# Nanobody substitutions against a Bacteroidota response regulatory domain

The target is a response regulatory domain-containing protein from Bacteroidota.

Target sequence: MNARKKILVVDDNSIHLFLIQSILLDKNYDVTVADHPQKAVELVKQNEYHLIILDIMMPDMDGFQFLDFKNTLELNKNTPVIIVSAKTDSWSIKSAFDKGASDYITKPIENEIVVRKVRDILRKH

Starting nanobody, numbered sequentially along its chain: QVQLVESGGGLVQAGGSLRLSCTASGYTGSINVMAWYRQAPGKERELVAAIFNDGQTNYADSVKGRFTISRDNTKNTVSLQMDSLKPEDTAVYYCNALIVYPRTGRAGSFWGQGTQVTVSS

Here is the predicted structure of the unmutated complex.
């Protein structure tokens, strides 16, 4: 039996965290959550993840600032990131990919989309 | 071992009320969210209501205004008051707890065995 894939979920919205956690735990992933940016920074400095799911609209730290920080770390610089955002315009989506996101999920959070995108990313890595 | 024990299911006439209860025991972390899900035969399990440590609640649109989730942290008990019941509410109702371990942030999900709710027309 292989070890479960480790996923870090970063979002300051408790309802979004609950929904994503529940979807991923139902699929038997190893889920860690950070509900504020400082916790996420501590976790990525100390632990290697297979995937990070990141809300870019946190009040204390722009999610792109977190992504830039992660990319400086040897431990997680190659870890894929899925951005979660309410923004659907092509500029916002392109900007996320230009800044190193591996994929993008628009709100509202839907079970089938989360499951598919997570599975597809983890298969490539 | 984490255990969730549900009670309060049964048969009720449309327009009636039931109160479900779930008590959690055997855990070592903190319970971040307690929730009720339901599953009708041949359908996927769906979230009905959730309550967070800070008292914030979330409800499925189909039950807003009719169901109320509440939590007693002293007894580690979550309750679902179900009013104005409809035949469409017929399902097995499951209690769920999400536990986040504070030092590591790791999350676990634990389920009760379910309680049947049947609403006759």
């Amino acid at each position: 039996m292989n070890a479960r894939k480790k996923i870090l979920v970063v979002d300051d919205n408790s309802i979004h965290l609950f929904l994503i956690q529940s979807i991923l735990l139902d699929k038997n992933y190893d889920v860690t959550v950070a509900d504020h940016p400082q916790k996420a920074v501590e976790l990525v400095k100390q632990n290697e993840y297979h995937l990070i799911i990141l809300d870019i609209m946190m009040p204390d730290m722009d999610g792109f600032q977190f992504l830039d920080f992660k990319n400086t770390l040897e431990l997680n610089k190659n870890t894929p990131v899925i951005i979660v955002s309410a923004k659907t315009d092509s500029w916002s989506i392109k900007s996320a990919f230009d800044k190193g996101a591996s994929d993008y999920i628009t709100k509202p959070i839907e079970n089938e989309i989360v499951v598919r995108k997570v599975r597809d990313i983890l298969r490539k890595h | 071992q984490v255990q969730l024990v549900e009670s309060g299911g049964g048969l009720v006439q449309a327009g009636g009320s039931l109160r479900l209860s779930c008590t959690a025991s055997g855990y070592t972390g903190s319970i971040n969210v307690m929730a009720w899900y339901r599953q009708a035969p041949g359908k996927e399990r769906e979230l009905v209501a959730a309550i967070f440590n800070d008292g914030q609640t979330n409800y499925a649109d189909s039950v807003k205004g009719r169901f109320t989730i509440s939590r007693d942290n002293t007894k580690n008990t979550v309750s679902l008051q179900m009013d104005s019941l409809k035949p469409e509410d017929t399902a097995v109702y499951y209690c769920n707890a999400l536990i986040v371990y504070p030092r590591t942030g790791r999350a676990g999900s634990f389920w009760g065995q379910g309680t049947q709710v049947t609403v006759s027309s």

All structures and binding outcomes here are computed predictions, not measurements.

1. Does P102L represent an improvement in predicted binding over the starting nanobody? No, a regression. P102 in CDR3 only grazes the target's K39, and with leucine the complex cannot be modelled reliably. Proline's rigidity may help shape the loop. The starting design remains the reference, meaning the best design so far.

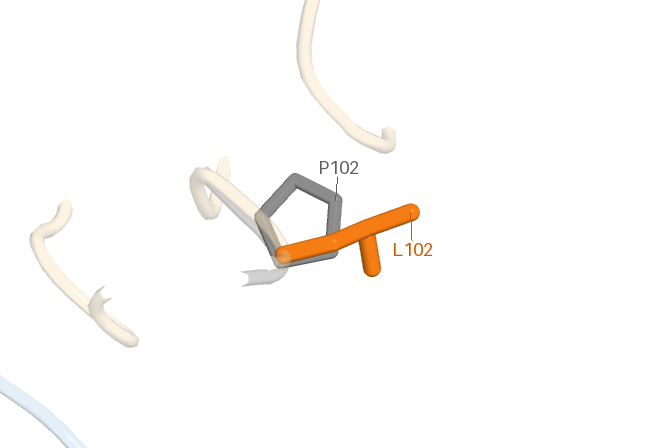
P102L is shown with the old side chain gray and the new one orange; target residues would be blue, but none is close enough to draw. Here and below, any dashes link polar atoms that lie close in one sampled model; the description keeps to bonds found in a majority of the models.

2. Is predicted binding enhanced by V100M/T104V? No, it is diminished. In CDR3, V100 rests against the target's V33, while T104 skims the target's T32 and L43. The candidate has no dependable placement, so either the longer methionine or the lost threonine hydroxyl could be responsible.

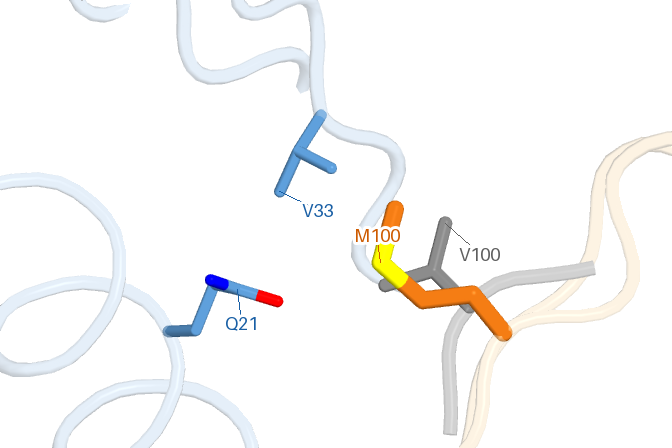
V100M is shown near target Q21 and V33, with the candidate laid onto the reference pose.

3. Is F52Y/A107V expected to hurt binding? Yes, it suffers. F52 in CDR2 lies against the target's helical S14, I15 and F18, and A107 in CDR3 makes a backbone hydrogen bond with the target's V31. The candidate's position is uncertain. An added hydroxyl or a branched side chain might crowd these sites, but their effects cannot be separated.

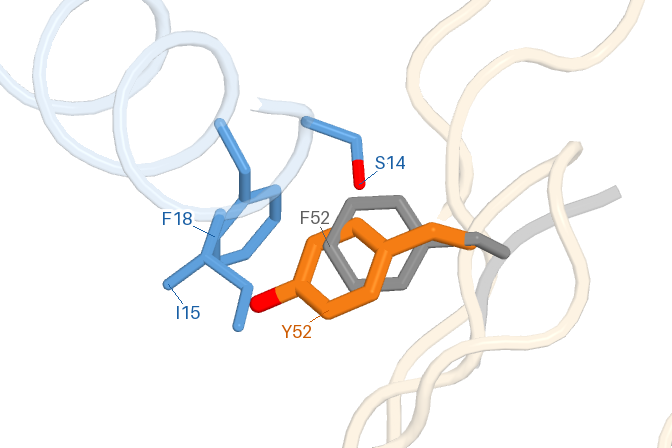
F52Y is shown beside target S14, I15 and F18.

4. How does N58Y affect predicted binding? It improves greatly, and this candidate becomes the reference. CDR2 position 58 only brushes the target's I15, both before and after. Elsewhere, the binder's A107 gains packing against target V31, while framework R45 loses its salt bridge to target D26. An aromatic ring plausibly suits the nonpolar I15, though the contacts do not explain so large a gain.

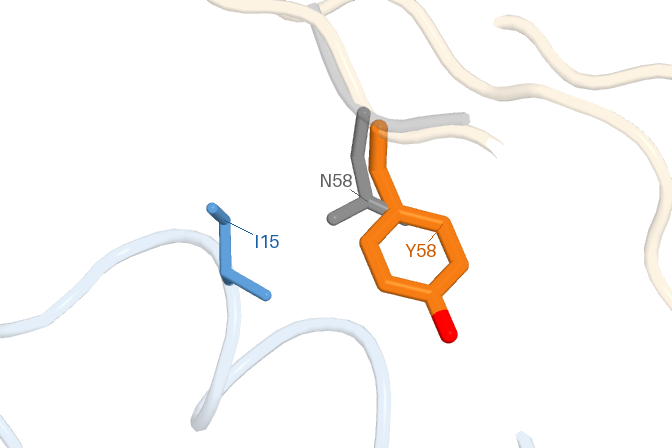
N58Y is shown beside target I15.

5. Does F52Y/G108N bring stronger predicted binding than the reference? No, it weakens sharply. In the reference, F52 covers the target's S14, I15 and F18, and G108 in CDR3 lightly touches the target's L25. No trustworthy arrangement emerges for the candidate. Both candidates containing F52Y lose ground, which casts suspicion on the hydroxyl without isolating it.

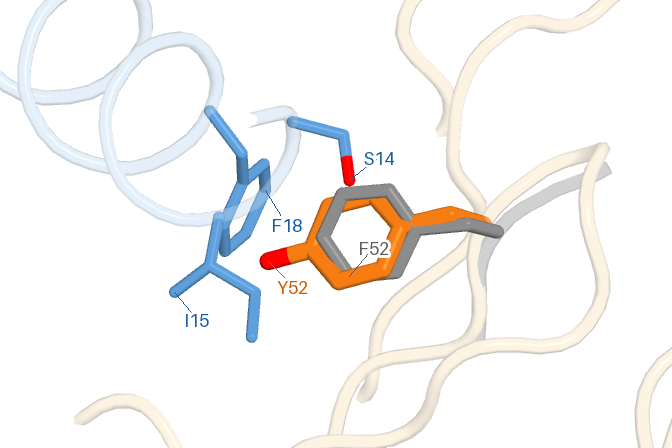
F52Y is shown near target S14, I15 and F18, with the candidate laid onto the reference pose.

6. Does A107L/G108Y improve predicted binding? No, it is a large regression. A107 nestles against the target's V31 and hydrogen-bonds to its backbone, with G108 at the edge of target L25. With both enlarged, the binder cannot be placed with confidence. The added bulk may keep CDR3 from lying along the target's strand.

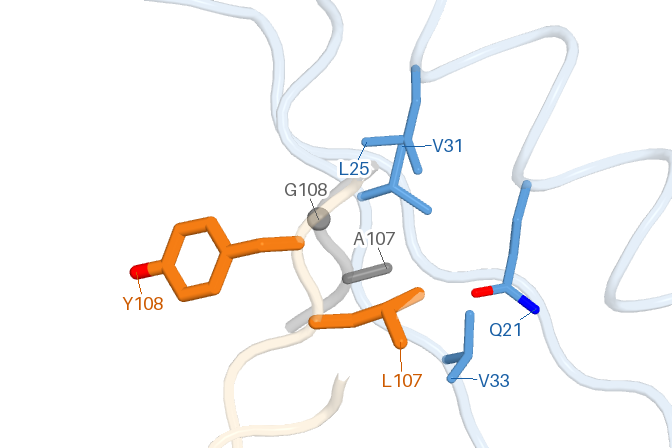
A107L/G108Y is shown near target Q21, L25, V31 and V33, with the candidate laid onto the reference pose.

7. Is predicted binding enhanced by Q56L/G105L? Yes, and this pair joins the reference. In CDR2, L56 gives up glutamine's hydrogen bond to target S14 but still packs against target I15. In CDR3, L105 keeps the backbone hydrogen bond to target V33 and adds packing against target K39, while the binder's P102 loses a backbone hydrogen bond to that lysine. Leucine suits both isoleucine and lysine's hydrocarbon stem, so nonpolar contact may outweigh the lost bonds, though neither substitution can take sole credit.

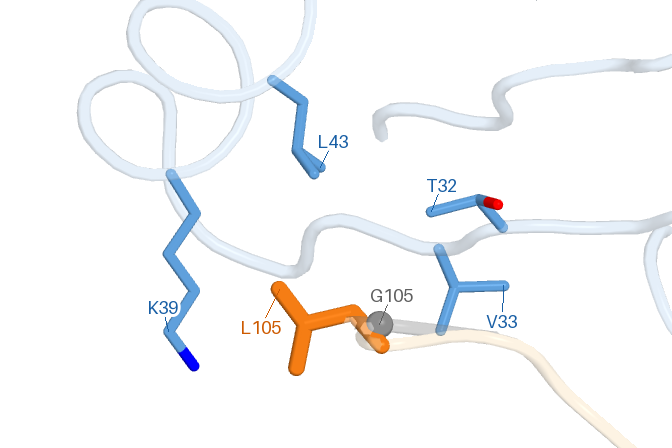
G105L is shown among target T32, V33, K39 and L43.

8. Is V33Y/A107F expected to hurt binding? Yes, badly. The binder's V33 in CDR1 sits against the target's F18, and A107 sits against the target's V31. With aromatic rings at both positions, the modelled complex is unreliable. Crowding at either site is plausible, and every candidate that enlarges A107 has done worse, always alongside another substitution.

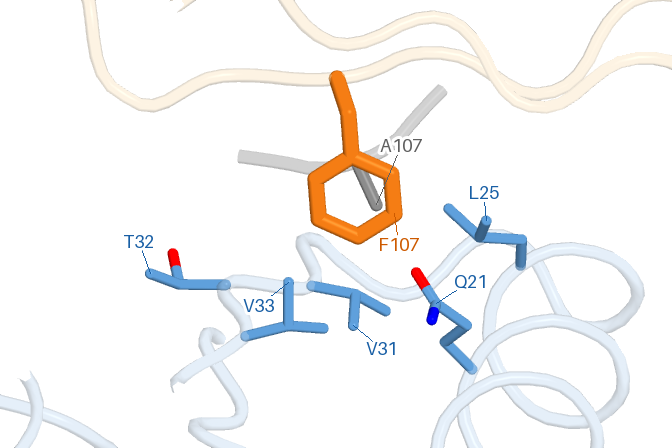
A107F is shown near target Q21, L25, V31, T32 and V33, with the candidate laid onto the reference pose.

9. What does Y58D do to predicted binding? It impairs it severely. In the current reference, Y58 packs against the target's I15, whereas the aspartate candidate has no convincing placement. Tyrosine outperforms both asparagine and aspartate, suggesting that this site prefers a broad ring to a short polar or charged group.

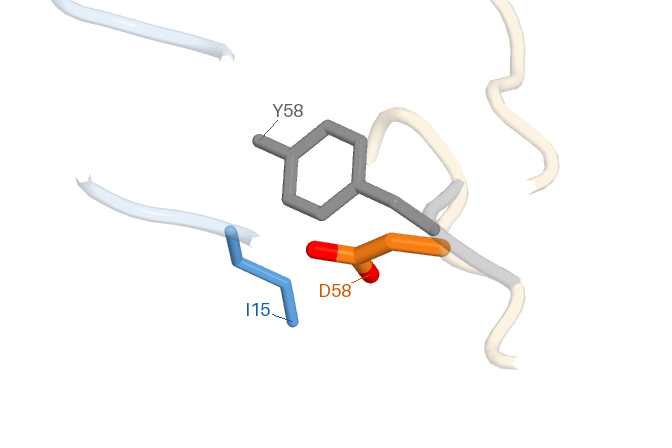
Y58D is shown near target I15, with the candidate laid onto the reference pose.

10. Does L98I/G108E bring stronger predicted binding than the reference? Yes, and both CDR3 substitutions are carried forward. I98 packs against the target's F18 and Q21 just as leucine does, and E108, like glycine, makes only glancing contact with the target's L25. These unchanged contacts do not explain the gain or reveal which substitution supplies it.

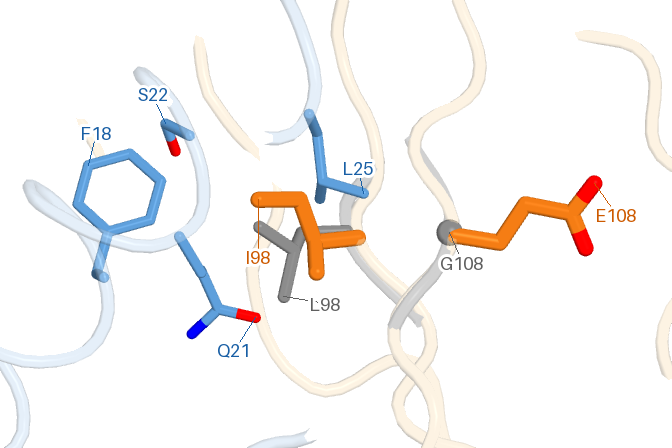
L98I/G108E is shown with target F18, Q21, S22 and L25.

11. Does L105I represent an improvement in predicted binding? No, a large regression. Leucine's backbone hydrogen bond to target V33 and its packing against target K39 give way to faint contacts with target T32 and L43. The binder's I98 gains contact with target L25, but A50, L56 and V100 lose their packing against target F18, I15 and V33, respectively. Branching next to the backbone may disturb the strand pairing and shift the whole binder.

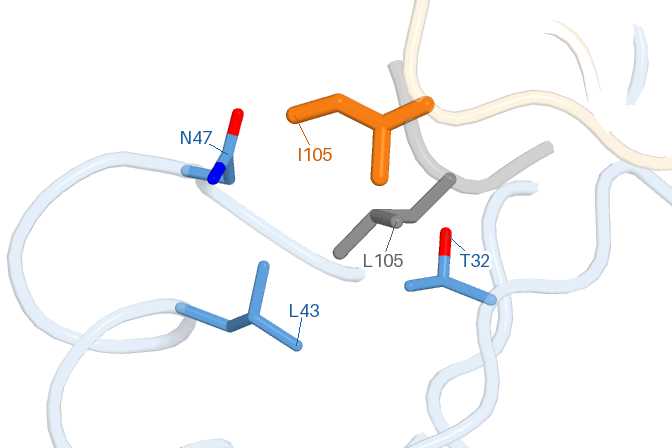
L105I is shown near target T32, L43 and N47, with the old binder laid onto the new pose.

12. Is predicted binding enhanced by A50V? No, it is essentially unaltered, and the reference keeps alanine. Either residue at this CDR2 position packs against the target's F18. With valine, the binder's A35 and Y37 also meet F18 and its I98 reaches target L25, but L56 loses target I15. The gains and the loss may cancel.

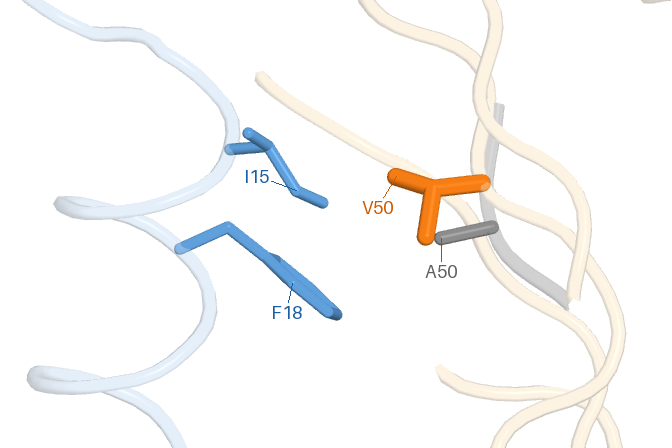
A50V is shown beside target I15 and F18.

13. Is I98V/S109N expected to hurt binding? Yes, it suffers. The shorter V98 keeps contact with the target's F18 but no longer reaches Q21, while N109 in CDR3 rests against the target's L25 as serine does. Lost reach at position 98 is a reasonable explanation, although asparagine could also contribute.

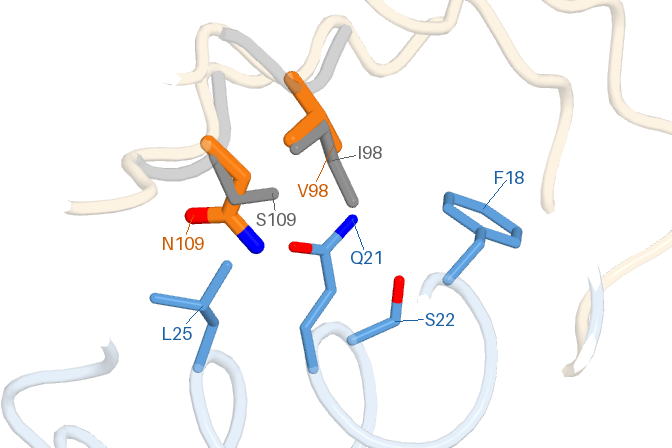
I98V/S109N is shown with target F18, Q21, S22 and L25.

14. How does predicted binding respond to E108Q/S109R? It is greatly impaired. Q108 loses glutamate's slight contact with the target's L25. R109 keeps serine's packing against L25 and adds packing and hydrogen bonds with target S22, plus a salt bridge to target D26. The richer contacts do not explain the decline, and either removing the negative charge or introducing arginine could be the cause.

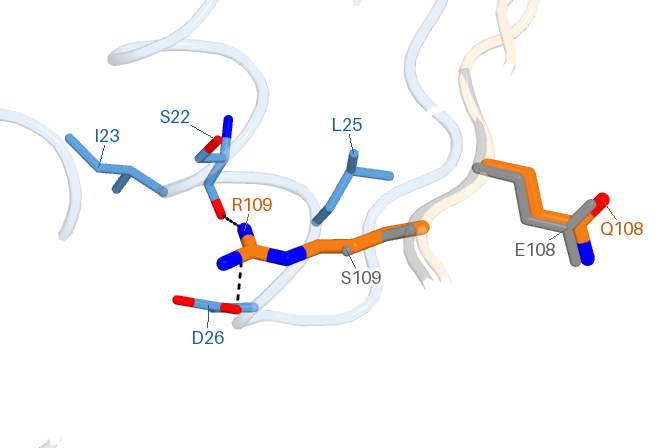
E108Q/S109R is shown with target S22, I23, L25 and D26.

15. Does L105W/R106S bring stronger predicted binding than the reference? No, it weakens markedly. W105 preserves leucine's backbone hydrogen bond to target V33 and its packing against target K39. R106 in CDR3 forms a salt bridge with target D30, whereas serine merely skims target V31 and T32. The missing charge pair is the likelier cause, but this candidate alone cannot establish that.

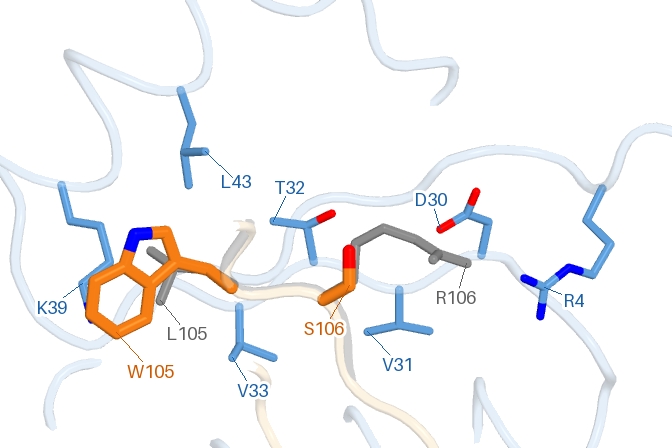
L105W/R106S is shown with target R4, D30, V31, T32, V33, K39 and L43.

16. Does R106S alone improve predicted binding? No, it is a large regression. Serine trades the salt bridge for marginal contact with target D30, V31 and T32, although the binder's I98 gains packing against target L25. Arginine's attraction to D30 apparently outweighs any repulsion from the target's nearby R4. R106S is thus enough to cause a loss like that of candidate 15, leaving tryptophan's own effect unresolved.

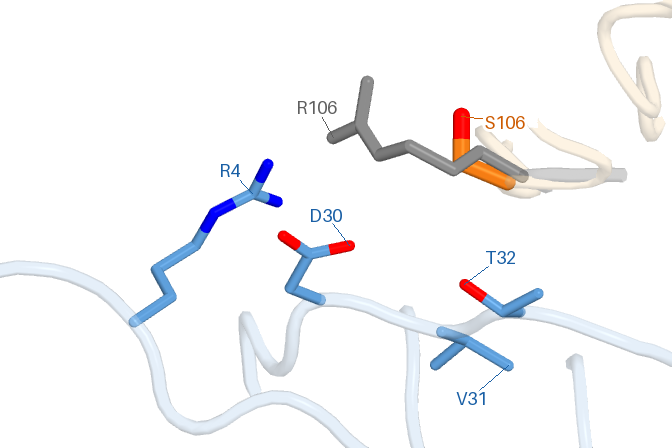
R106S is shown with target R4, D30, V31 and T32.

The best design overall is candidate 10, carrying Q56L/N58Y/L98I/G105L/G108E. It is predicted to bind far better than the starting nanobody, and its interface is modelled with confidence.

Final sequence: QVQLVESGGGLVQAGGSLRLSCTASGYTGSINVMAWYRQAPGKERELVAAIFNDGLTYYADSVKGRFTISRDNTKNTVSLQMDSLKPEDTAVYYCNAIIVYPRTLRAESFWGQGTQVTVSS

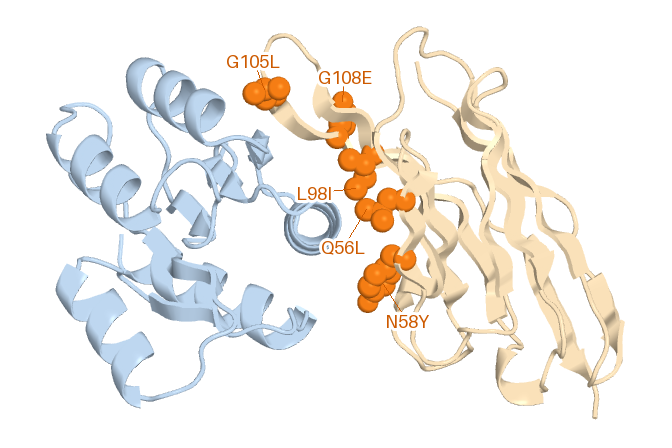
The final complex is shown with the target pale blue, the binder pale orange and the side chains that differ from the start as orange spheres.

Against the target's helix, the predictions favor a largely nonpolar surface. The binder's V33, L47, A50, F52 and I98 surround target F18, with I98 also reaching Q21 and valine tolerated at 50. F52, L56 and Y58 cover target I15, and the ring at 58 is the clearest single gain.

Along the target's strand, they favor CDR3 backbone hydrogen bonds from L105 to target V33 and from A107 to target V31, with V100 packed against target V33 and L105 against target K39. Position 106 needs its long, positive side chain to pair with target D30. Nearby, the favored design keeps P102, E108 and a small S109 against target L25, and framework R45 again pairs with target D26.

The predictions argue against leucine at binder position 102, isoleucine at 105, serine at 106 and short polar residues at 58. Tyrosine at 52, shortening at 98 and enlargement at 107 or 109 also look unfavorable, although each appears only in paired substitutions.